# Side-chain changes in a minibinder against a SocA-like antitoxin

The target is an antitoxin SocA-like Panacea domain-containing protein from Halobacteria.

Target sequence: MLKQTGLSEEELDRVKLVIKEFLVQSQRDELFETRIQKLIFYGEVYCVVHYSRRMTKAEYRPYMYGAFSRDVRYALNVMDDITEKNRIVNNNRTTAYSLDSKDNFVSDGLQRIISAICDKVNRESTEELAQFSKDSWLFEETEYDQPMDFEEFDRAITQNDGIKNKLERQLPEKIDGVESELYTIS

Starting binder: NDDDDAGGSGKGRISTPEEKARDERYKAAEIALAKEKIAELADPANAAKRAEAERILRILEATPVFDPSGRAIYNSGVTPEDIRLIN

All structures and outcomes here are computed predictions, and none has been confirmed by experiment.

## T79F

Would T79F be expected to bind the target less well than the starting design? No, it is predicted to bind better.

In a binder loop, T79 rests against the target's F68 and hydrogen bonds to its R73. Phenylalanine gives up that bond, stays against both residues and also reaches the target's E33 and T34. The broad ring probably fills space that threonine leaves open. This candidate becomes the baseline, the best design so far, on which further changes are made.

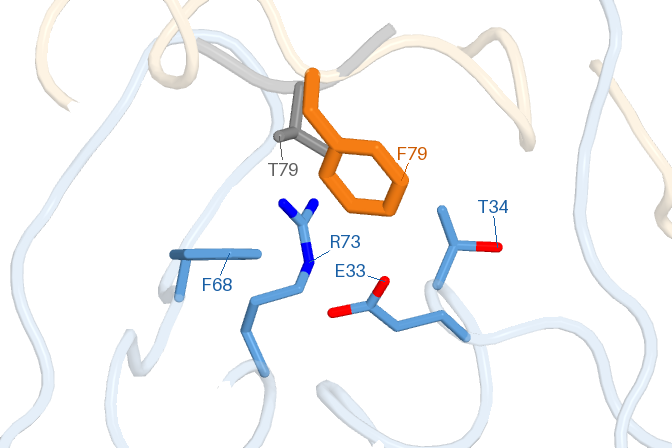
T79F beside target E33, T34, F68 and R73, with the old side chain gray, the new one orange and target residues blue. In every panel, a dashed line is a polar contact in that particular model; some don't hold up in repeat predictions, and the text doesn't count them.

## E30D/A32K

How should E30D/A32K rank against the baseline? Above it, in predicted binding.

Both changes lie in the binder's first helix. The shorter D30 keeps the hydrogen bond and packing that E30 has with the target's Y144, while binder position 32 makes no lasting contact as either alanine or lysine. The contacts do not explain the gain, and neither change can take sole credit. Both are carried forward.

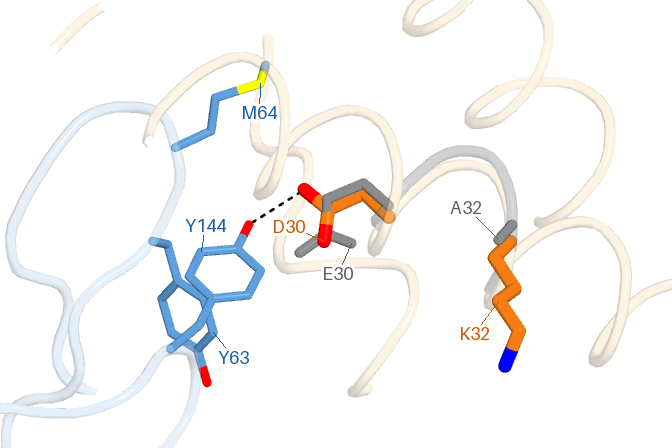
E30D/A32K with target Y63, M64 and Y144.

## D5E/I73A

Does D5E/I73A help, hurt or make no difference? It hurts predicted binding badly.

The binder's loop residue D5 forms salt bridges with target R28 and R35, lies against F32 and hydrogen bonds to T126. Glutamate has the same charge but only grazes R35 and T126, so its extra length may spoil the fit. At binder loop position 73, alanine sits against target Y65, which isoleucine only brushes. The whole binder also shifts, making blame hard to assign. Neither change is kept.

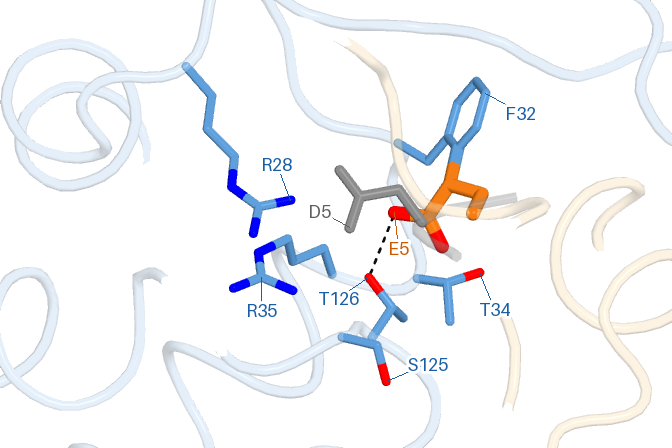
D5E with target R28, F32, R35 and T126.

## R13S

Is R13S going to bind the target worse? Yes, according to the prediction.

From a binder loop, R13 makes a salt bridge to the target's D135. Serine is short and uncharged, and finds no stable partner. Losing that charge pair is the likely cost, even though a new one appears between binder E52 and target R93. The baseline keeps R13.

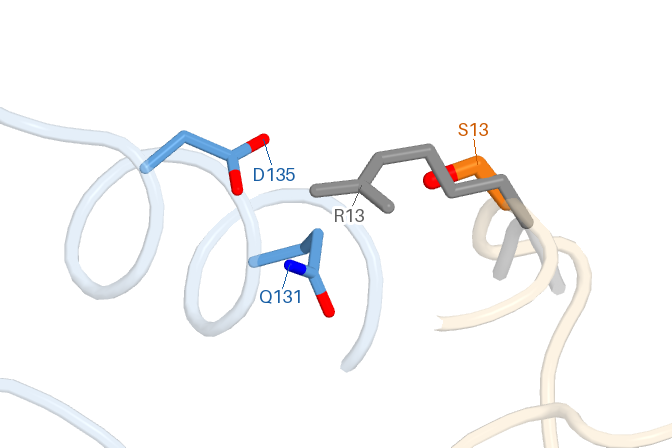
R13S with target Q131 and D135.

## N75D/E81G

Would N75D/E81G bind less well than the baseline? Yes, its modelled binding is weaker.

The binder's loop residue 75 stays against target Y65 and, as aspartate, adds a hydrogen bond to target N92. In the binder's third helix, E81 lies along target Y63 and F68, whereas glycine retains only a faint contact with Y63. Lost packing and glycine's tendency to loosen helices may outweigh the new bond, though the changes are not tested separately. Both are dropped.

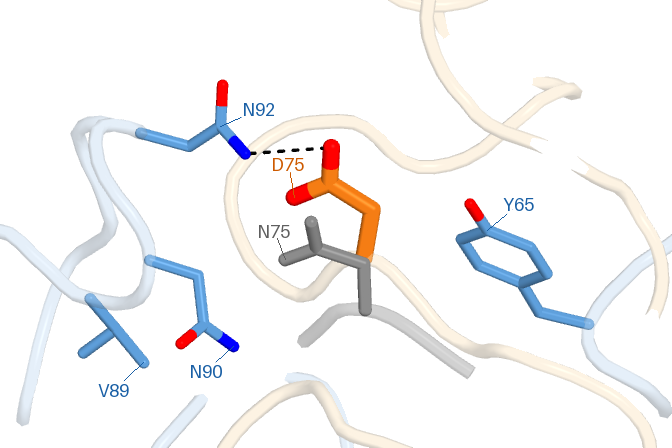
N75D with target Y65, V89, N90 and N92.

## R22M

Where should R22M rank against the baseline? Below it, in computed binding.

R22, in the binder's first helix, sits near the target's K134, a like charge, but also leans on the target's F139. Methionine removes the repulsion and loses steady contact with the target altogether. This suggests that arginine's contact with the aromatic ring is worth more than the nearby charge costs. R22 stays.

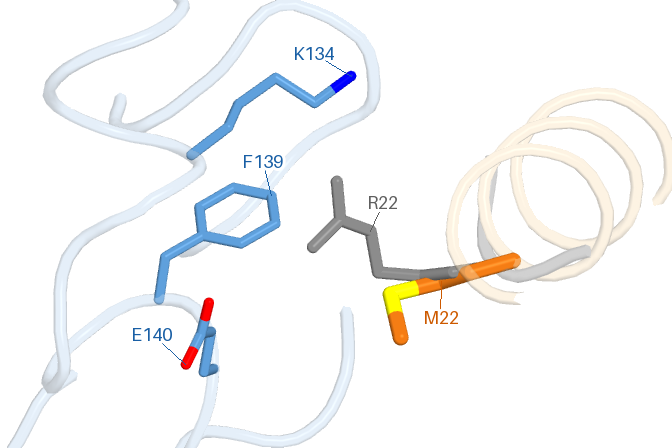
R22M with target K134, F139 and E140.

## Y74R

Is Y74R helpful, harmful or neutral? Harmful, the prediction says.

The binder's loop residue Y74 spreads across target T34, Y65, T126, E127 and A130. Arginine hydrogen bonds to T34 and touches E127, but lets go of the rest. Its flexible chain seems to offer too little in exchange for the ring's packing, and no salt bridge to E127 appears. The baseline is unchanged.

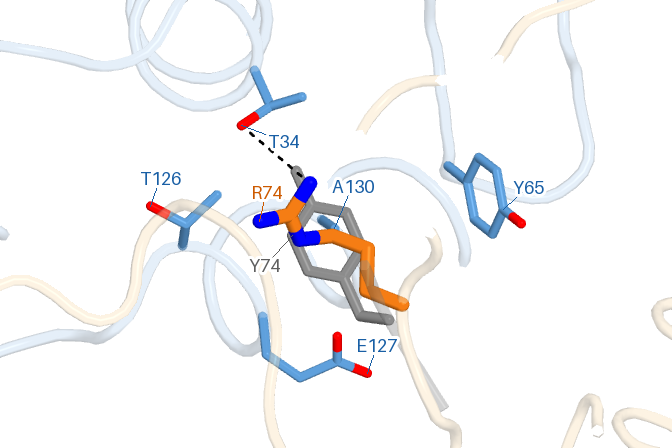
Y74R with target T34, Y65, T126, E127 and A130.

## R22F/I59Y

Is R22F/I59Y going to bind worse? Yes, it is predicted to be far worse.

In the baseline, binder R22 meets target F139, and I59, in the binder's second helix, just brushes target N92. With aromatic rings at both positions, the binder cannot be placed reliably on the target, so there are no new contacts to interpret. Losing arginine may contribute, as R22M suggests, but the tyrosine's role is unknown. The candidate is set aside.

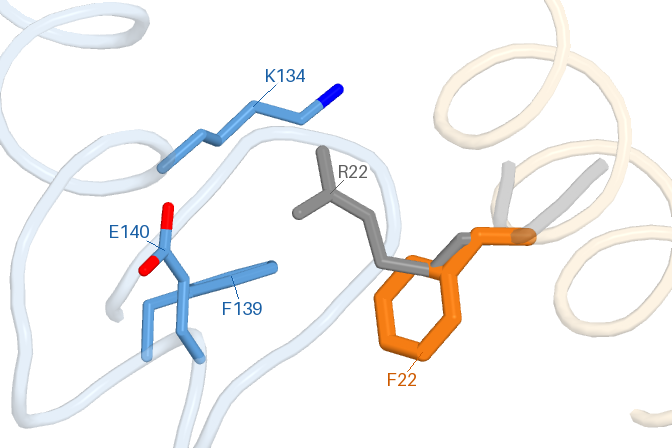
R22F with target K134, F139 and E140.

## D30A/F79L

Would D30A/F79L bind less well than the baseline? Yes, predicted binding falls sharply.

Alanine at binder position 30 cannot make aspartate's hydrogen bond to target Y144 and hardly reaches that ring. Leucine at binder position 79 still meets target T34 and F68, but trades E33 for Y65. Either the lost bond or the loss of the flat aromatic ring could matter, and this pairing cannot separate them. D30 and F79 remain.

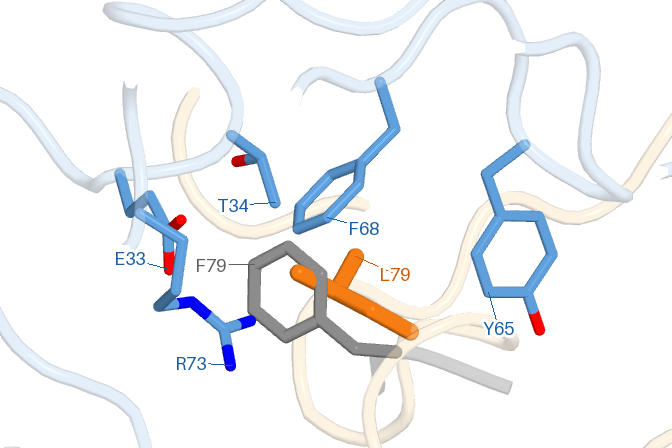
F79L with target E33, T34, Y65, F68 and R73.

## R22E/L85N

How should R22E/L85N be ranked against the baseline? Far below it, in modelled binding.

Glutamate at binder position 22 might look like a natural partner for target K134, but it replaces the arginine that rests on F139. In the binder's third helix, polar asparagine replaces a leucine that lies against target R70. The prediction settles on no trustworthy arrangement of the complex, so contacts cannot show which change is responsible. Neither goes forward.

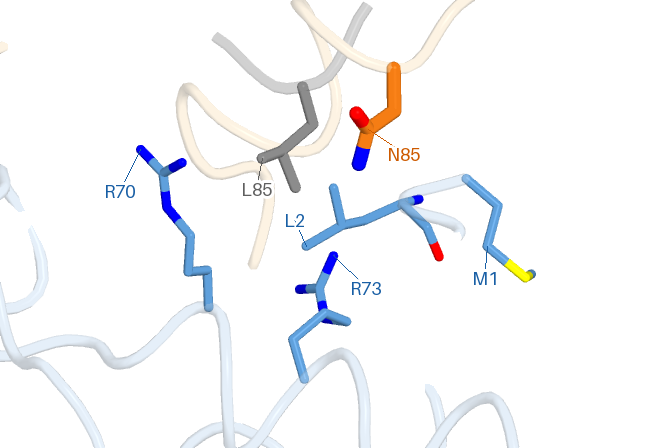
L85N with target M1, L2, R70 and R73.

## Y74N

Does Y74N help, hurt or come out neutral? Neutral: predicted binding is about the same.

Asparagine loses the tyrosine's contacts with target T34, Y65 and T126 while staying against E127 and A130. It adds hydrogen bonds to target Q131 and K134, plus a backbone hydrogen bond with E127. These polar links appear to repay the lost packing in a way that arginine's contacts do not. With no clear gain, the baseline keeps Y74.

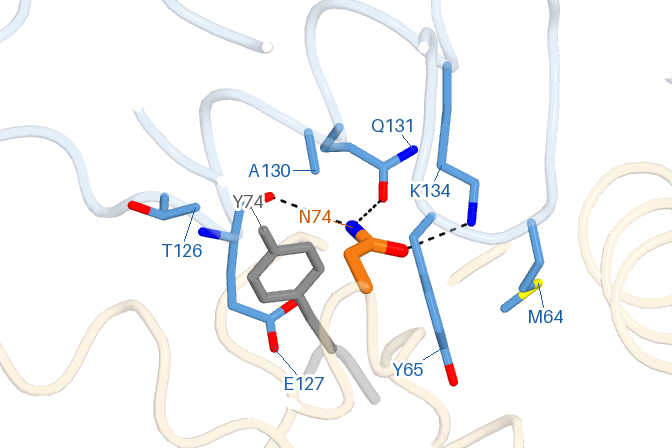
Y74N with target Y65, E127, A130, Q131 and K134.

## S76F

Is S76F going to bind the target worse? No, it is expected to bind better.

The binder's loop residue S76 has a backbone hydrogen bond with target T94. Phenylalanine instead settles against target T34, Y65, T126 and E127, and the neighboring binder residue N75 gains a backbone hydrogen bond with Y65. As at binder position 79, a large ring probably covers surface that a small polar side chain cannot. This candidate becomes the baseline.

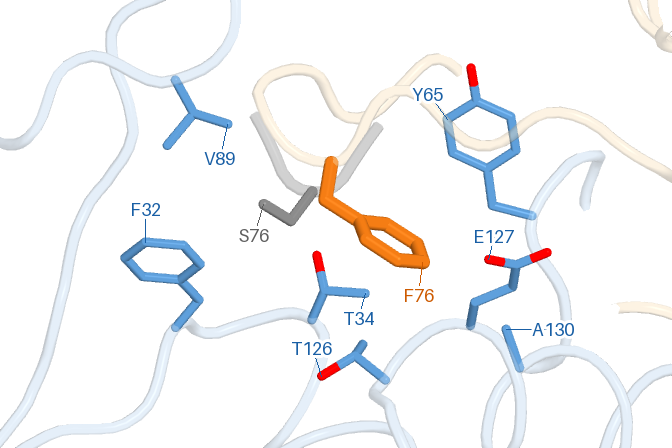
S76F with target T34, Y65, T126 and E127.

## K27R

Would K27R bind less well than this baseline? No, about as well, by the prediction.

Lysine and arginine both reach from the binder's first helix to lie against target M64. Each offers a long chain with a positive tip, which may be why they are interchangeable here. New contacts elsewhere, including binder L60 against M64, bring no clear benefit. K27 is retained.

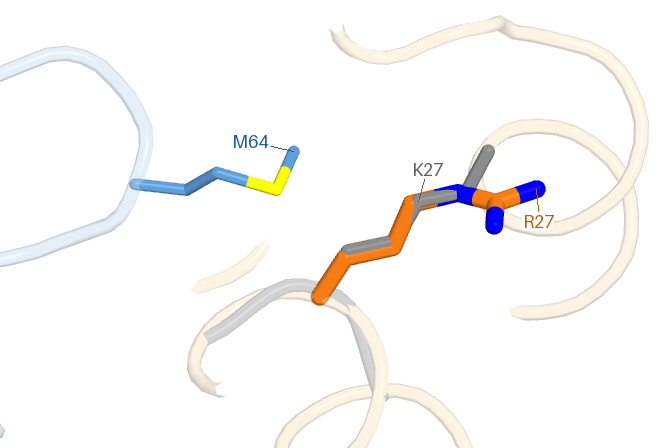
K27R with target M64.

## Y26F

Where does Y26F rank against the baseline? Below it, in predicted binding.

Y26, in the binder's first helix, nestles against target F139 and Y144. Phenylalanine keeps those partners and adds target P62, Y63 and M64, so touching more residues is no guarantee of improvement. The missing hydroxyl may affect how the ring sits, but it has no evident hydrogen bond to the target, and the contacts leave the loss unexplained. Y26 stays.

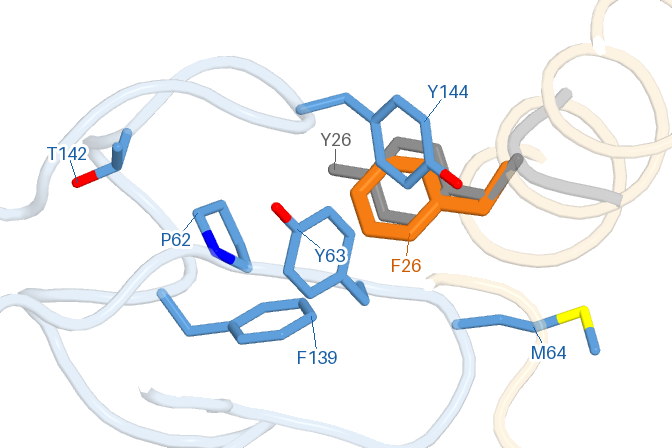
Y26F with target P62, Y63, M64, F139 and Y144.

## Y26H/R84D

Is Y26H/R84D a help, a hindrance or neutral? A large hindrance to computed binding.

Histidine at binder position 26 still meets target F139 and Y144 and adds M64. In the binder's third helix, R84 lies on target Y63 and forms a salt bridge with target D145. Aspartate loses both interactions and puts a negative charge near D145, although it pairs with target R70. The charge reversal is a plausible cause, but Y26F suggests that replacing the tyrosine could cost something too. Both changes are discarded.

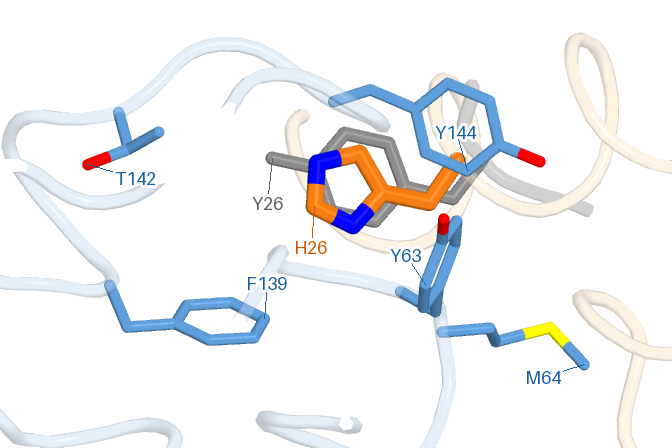
Y26H with target M64, F139 and Y144.

## T79F/E30D/A32K/S76F

The best design overall carries these four changes and is predicted to bind far better than the starting binder, with a confidently modelled interface.

Final binder: NDDDDAGGSGKGRISTPEEKARDERYKAADIKLAKEKIAELADPANAAKRAEAERILRILEATPVFDPSGRAIYNFGVFPEDIRLIN

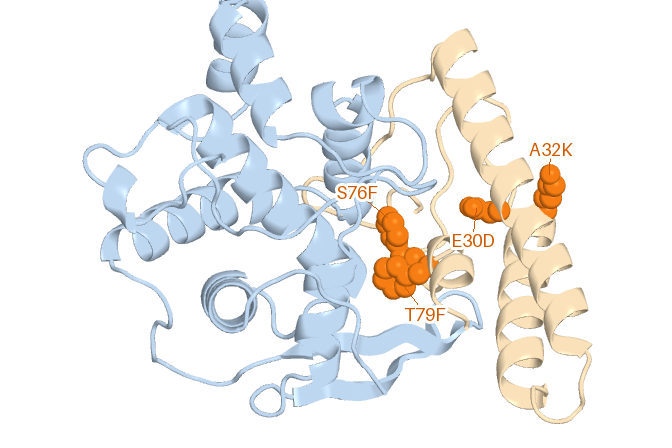
The final complex, with the target pale blue, the binder pale orange and the side chains changed by T79F/E30D/A32K/S76F as orange spheres.

## What this target wants from a binder

The predictions favor aromatic rings at binder loop positions 76 and 79, covering the target's surface around T34, Y65 and F68. Phenylalanine improves predicted binding at each position as a single change. Nearby, binder position 74 accepts either tyrosine's broad packing or asparagine's hydrogen bonds.

Along the binder's first helix, the favored set is arginine at 22 against target F139, tyrosine at 26 against F139 and Y144, and aspartate at 30 bonded to Y144, though position 30 is only ever changed alongside another. Either lysine or arginine serves at 27. Charge pairing also appears to count, most clearly between binder R13 and target D135. Paired changes give weaker support for keeping the binder's short acidic D5, its R84 opposite target D145, and its E81 and L85 for packing.

The predictions argue against serine at binder position 13, replacing the binder's R22 or Y26, and arginine at 74. They also counsel caution about giving up an existing contact just to remove a like charge or add a hydrogen bond.